Scientist: The target is 7,8-dihydroneopterin aldolase from Deinococcus, a folate-pathway enzyme. The site is a mostly helical surface, and the binder is a nanobody.

Target: MNSRVVLQGLEFFARHGVFAAETELGARFVVDAELHYPFADLNDDLSGAVNYAEAYALIAQLVTQERFDLIETLAARIARGLLAAHLPLQRVTVRVHKPAAPVAGIFRDIYAELTLDRETQSA

Starting nanobody: QVQLQESGGGLVQAGGSLRLSCAVSGITVSKAFMYWYRQAPGKQRELVAIITKSGGTYYADSAKGRFTISRDNTKNTVYLQMDNLKPEDTAVYYCNALYDLQSYWGQGTQVTVSS

Colleague: Every structure and verdict here comes from computation, not measurement. Numbering runs sequentially along each chain, not by an antibody scheme. Each mutant is compared with the parent, the best design so far.

Scientist: Take L98M, in the binder's CDR3, where leucine rests on target A57. Is the predicted effect enhancing, neutral or detrimental?

Colleague: Detrimental. No reliable pose emerges. The longer methionine may fit poorly against that helix.

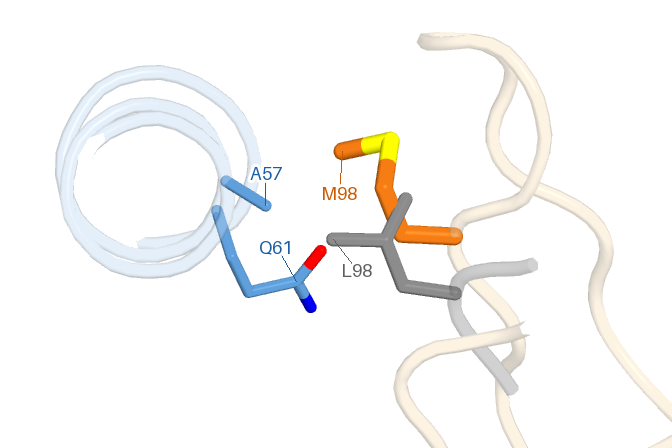
L98M near target A57 and Q61, with the old side chain gray, the new one orange and target residues blue. Dashes in these pictures mark polar contacts in a single prediction; the text counts only contacts that most of the models share.

Scientist: Binder S54, in CDR2, has no steady contact, while N96, in CDR3, hydrogen-bonds to target Q61. Would S54K/N96Y give me a better binder?

Colleague: No, a worse one is predicted, with no trustworthy placement. Tyrosine might crowd Q61, but the lysine could also be responsible.

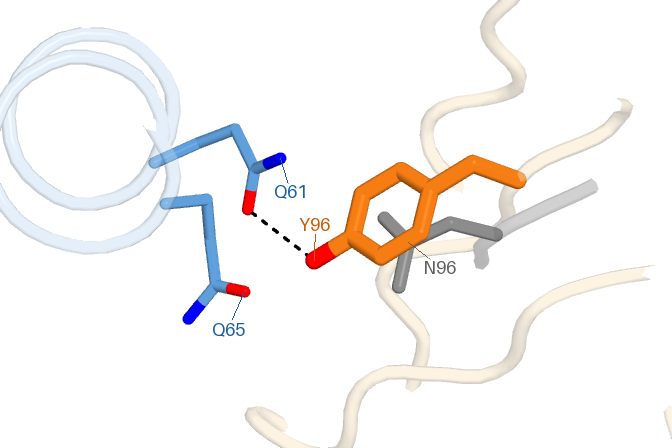
N96Y beside target Q61 and Q65.

Scientist: In CDR3, L101 grazes target A57. Is L101M stronger or weaker than the parent?

Colleague: Neither; predicted binding is about equivalent. Methionine reaches target Y56, apparently to little benefit, so it isn't kept.

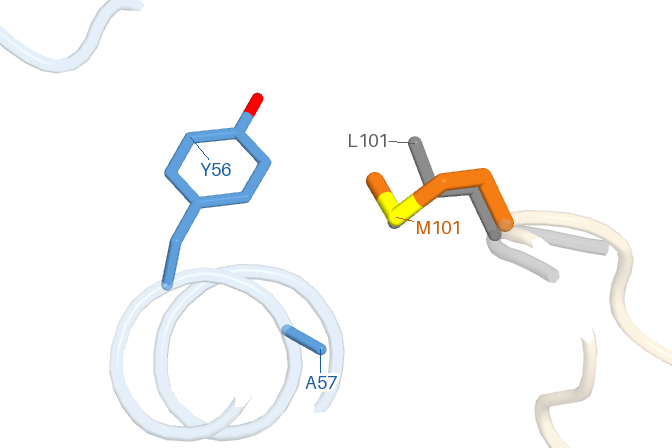
L101M with target Y56 and A57.

Scientist: Back to L98, lying against target A57. What happens to binding with L98T?

Colleague: It's predicted to increase, making this the parent. Threonine only brushes target Q61. Binder F33 gains target A85 and Q44 hydrogen-bonds to target R67, while binder Y58 leaves G81 and A84. Given methionine's result, a shorter side chain may let the nanobody settle better.

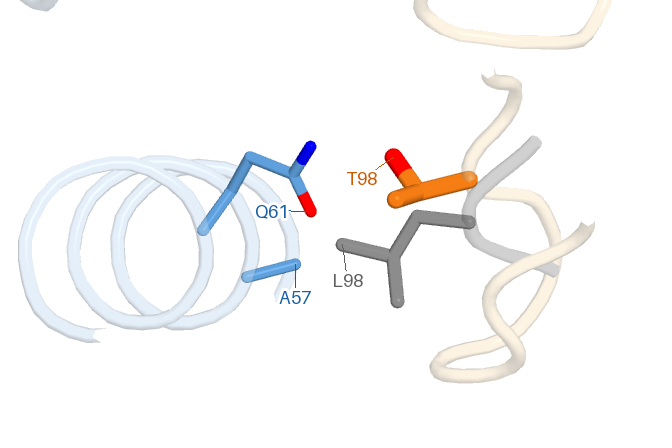
L98T near target A57 and Q61.

Scientist: Now L101 lightly touches target A53 and A57. Is L101M at least as good as this parent?

Colleague: Yes, it roughly matches it in the prediction. Methionine again meets target Y56, and the parent stays.

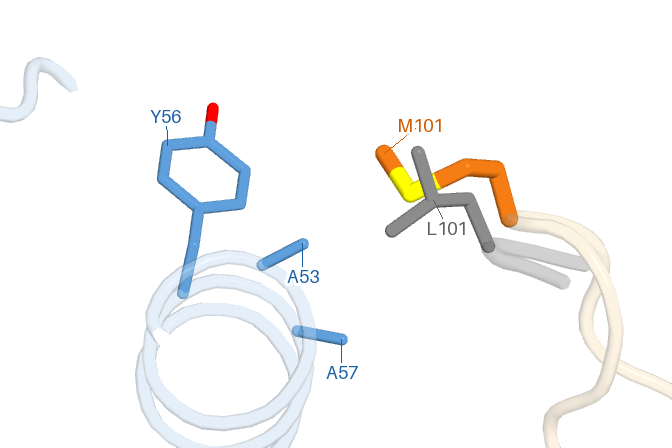
L101M with target A53, Y56 and A57.

Scientist: F33, in CDR1, packs against target L58 and A85. Would I regret F33T?

Colleague: No, predicted binding improves, and it's carried forward. Threonine holds no steady contact, but binder Y58 regains target A84. Perhaps the ring was obstructing a better fit.

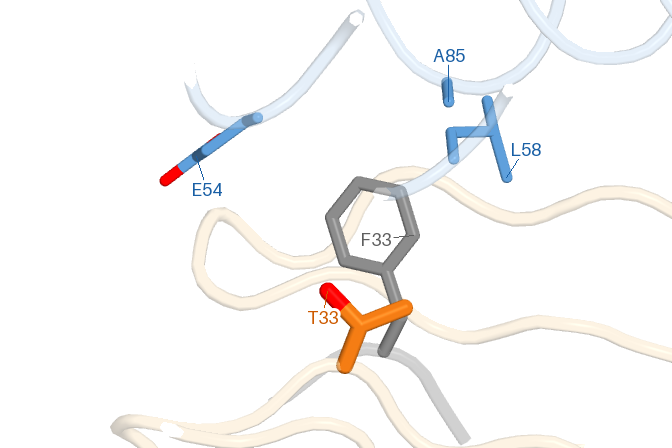
F33T near target E54, L58 and A85.

Scientist: T52, in CDR2, sits on target A85, and S103, in CDR3, skims Q61. How would you classify T52I/S103I?

Colleague: Neutral, by prediction, so neither stays. I52 touches target A85 and H86, I103 meets Q65, and binder I50 reaches L58. The added packing brings no evident gain.

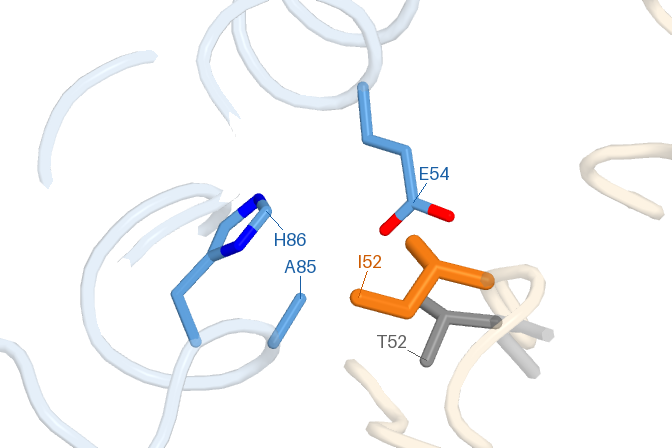
T52I beside target E54, A85 and H86.

Scientist: Y35, in CDR1, lies against target L58 and Q61. Would ordering Y35V get me a better binder?

Colleague: No, the prediction is far worse, without a dependable pose. Valine is probably too short to span those residues as the ring does.

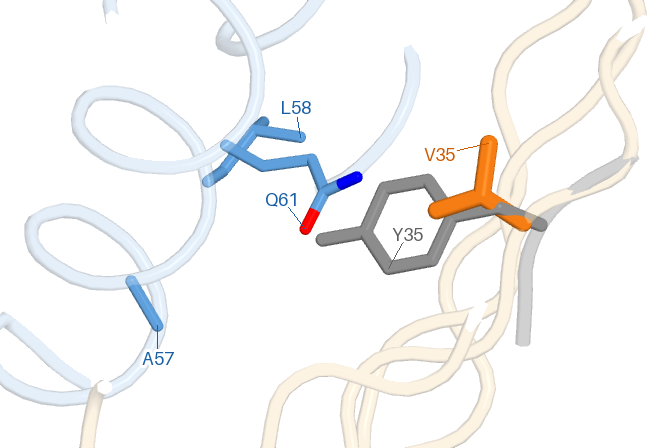
Y35V with target A57, L58 and Q61.

Scientist: N96 hydrogen-bonds to target Q61, and L101 now has no consistent partner. Is N96S/L101M stronger or weaker?

Colleague: Stronger, as modelled, and both mutations join the parent. Serine keeps the Q61 bond, methionine packs against target A53 and Y56, and binder T98 settles onto Q61. L101M alone was neutral earlier, which hints at serine or the pairing, but N96S isn't tested alone.

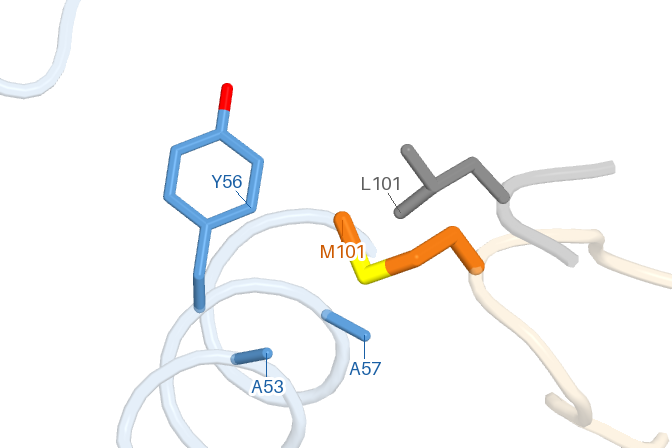
L101M near target A53, Y56 and A57.

Scientist: In CDR2, S54 now touches target L87, while Y58 hydrogen-bonds to R77 and lies against R77 and R80. What does S54N/Y58R do?

Colleague: Predicted binding drops sharply, and the placement becomes uncertain. An arginine facing two target arginines may be repelled, though asparagine could contribute too.

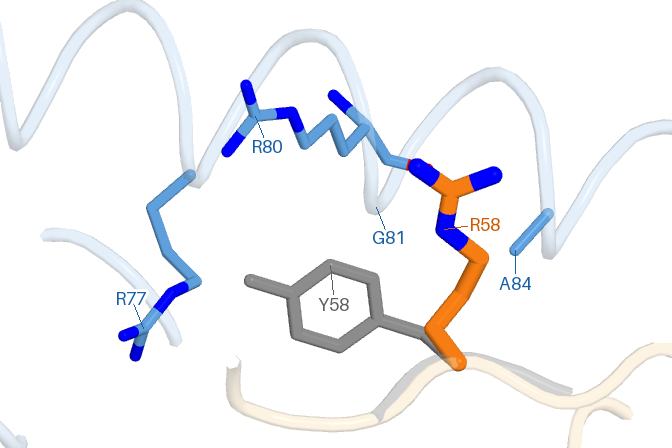
Y58R, laid onto the parent's pose, with target R77, R80, G81 and A84.

Scientist: What about Y58V, replacing that same tyrosine on target R77 and R80? Does it at least equal the parent?

Colleague: Yes, it's predicted to surpass it, and becomes the parent. Valine just grazes target R77, R80, G81 and A84. Binder S54 gains a hydrogen bond to A84's backbone, although L47 stops packing against target E66 and binder E46 nears that like charge. A small, uncharged residue may let CDR2 seat better.

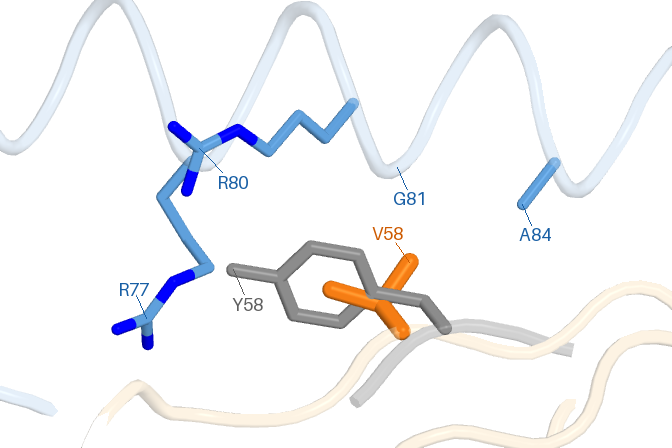
Y58V beside target R77, R80, G81 and A84.

Scientist: Y35 covers target L58 and Q61. T52 now hydrogen-bonds to target A84's backbone and packs against A84 and A85. Would I regret Y35I/T52Y?

Colleague: Probably; predicted binding gets much worse, with no convincing pose. Losing the ring at 35 echoes Y35V, but tyrosine at 52 may also be too bulky.

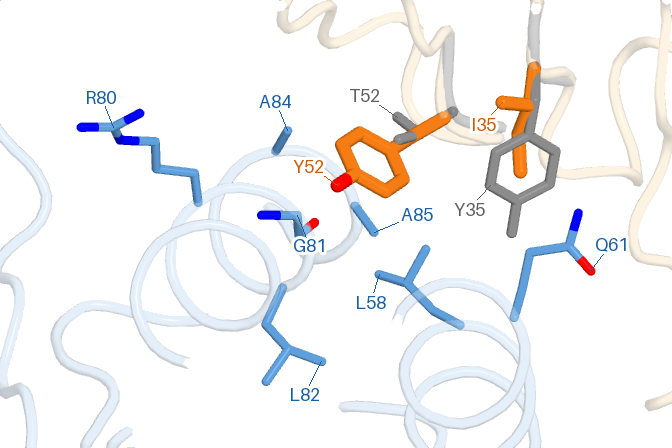
Y35I/T52Y, laid onto the parent's pose, with target L58, Q61, R80, G81, L82, A84 and A85.

Scientist: And T52I alone, replacing that threonine on target A84 and A85: enhancing, neutral or detrimental?

Colleague: Strongly detrimental in the prediction. Isoleucine keeps A85 but has no hydroxyl to bond with A84. Binder S54 loses target A84 and L87, and M101 loses A53. T52I was tolerated alongside S103I before that backbone bond appeared, so the hydroxyl likely matters in the present fit.

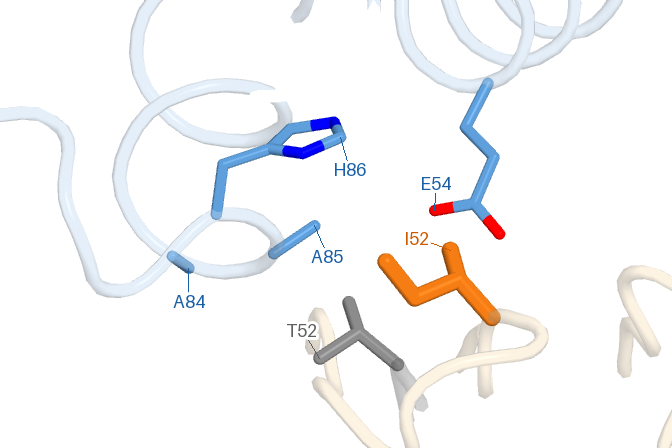
T52I near target E54, A84, A85 and H86.

Scientist: I50, in CDR2, has only slight contact with target L62. Would I50W be a better binder?

Colleague: No, it's predicted to be much worse, and no pose is credible. There may be too little room for tryptophan.

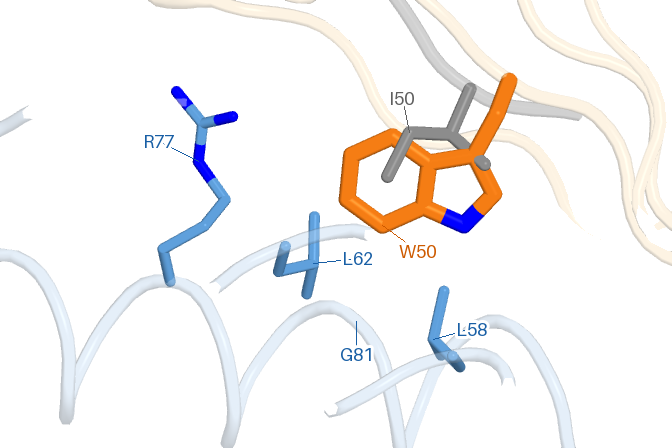
I50W with target L58, L62, R77 and G81.

Scientist: I50 brushes target L62, while S54 bonds to A84's backbone and touches L87. Is I50L/S54I stronger or weaker?

Colleague: Stronger in the prediction, so both are kept. Leucine still just brushes L62. Isoleucine trades the hydrogen bond for packing against target A85, H86 and L87. Binder E46 now touches target E66, and K53 packs less against E54. The nonpolar contact at 54 is a plausible cause, though neither mutation is isolated.

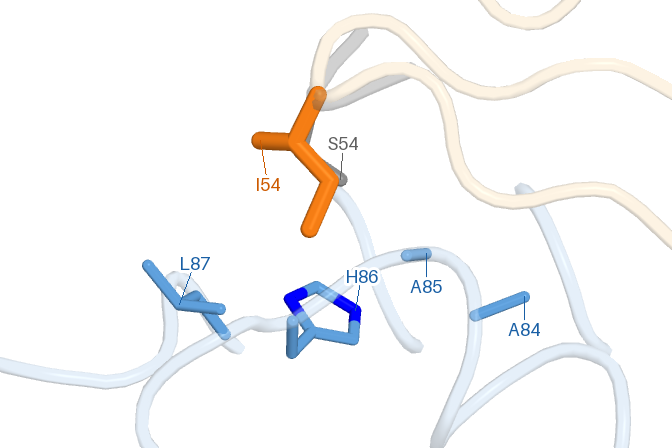
S54I beside target A84, A85, H86 and L87.

Scientist: Binder T33 and L50 lightly touch target L58 and L62, respectively. What happens with T33S/L50Y?

Colleague: Predicted binding falls steeply. Serine holds no steady contact, while tyrosine packs against target L62 and G81 and hydrogen-bonds to G81's backbone. Those contacts don't explain the loss. Bulk at 50 is a suspect, as with tryptophan, but T33S may share the blame.

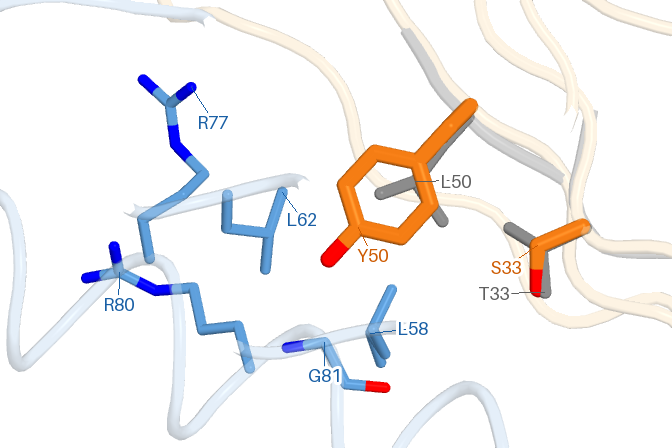
T33S/L50Y with target L58, L62, R77, R80 and G81.

Scientist: Which design comes out best overall?

Colleague: The one carrying F33T/I50L/S54I/Y58V/N96S/L98T/L101M. It's predicted to bind far better than the start, with a confidently modelled interface.

Its sequence: QVQLQESGGGLVQAGGSLRLSCAVSGITVSKATMYWYRQAPGKQRELVALITKIGGTVYADSAKGRFTISRDNTKNTVYLQMDNLKPEDTAVYYCSATYDMQSYWGQGTQVTVSS

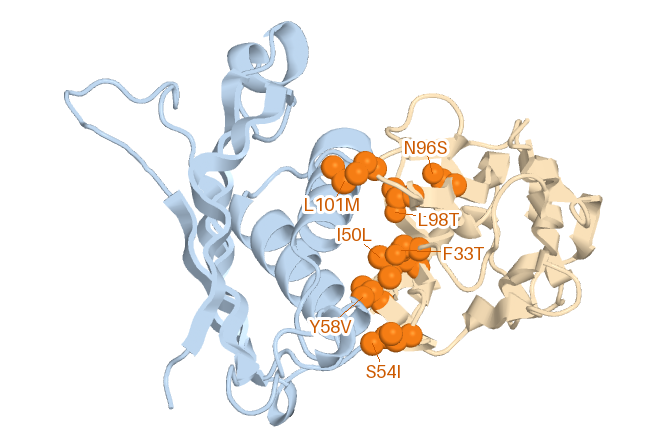
The final complex, with the target pale blue, the binder pale orange and side chains that differ from the start as orange spheres.

Scientist: So what does this target want from a binder?

Colleague: The predictions favor polar partners around target Q61: binder Y37, S96 and S103 hydrogen-bond to it, with T98 alongside and Y35's ring bridging it and L58. The binder's framework contributes too, with R45 bonding to target Q65, W105 packing against it, and L47's backbone bonding to E66.

In CDR2, they favor threonine at 52 for target A84's backbone and, more tentatively, a nonpolar residue at 54 against A85, H86 and L87. Binder K53 pairs with target E54, and M101 rests on A53 and Y56, though methionine alone showed no gain.

Compact side chains are favored at binder positions 33, 58 and 98, and a medium aliphatic one at 50. Avoid losing the ring at 35 or the hydroxyl at 52, and avoid large aromatics at 50. Paired mutants also caution against bulk at 96 and positive charge facing target R77 and R80.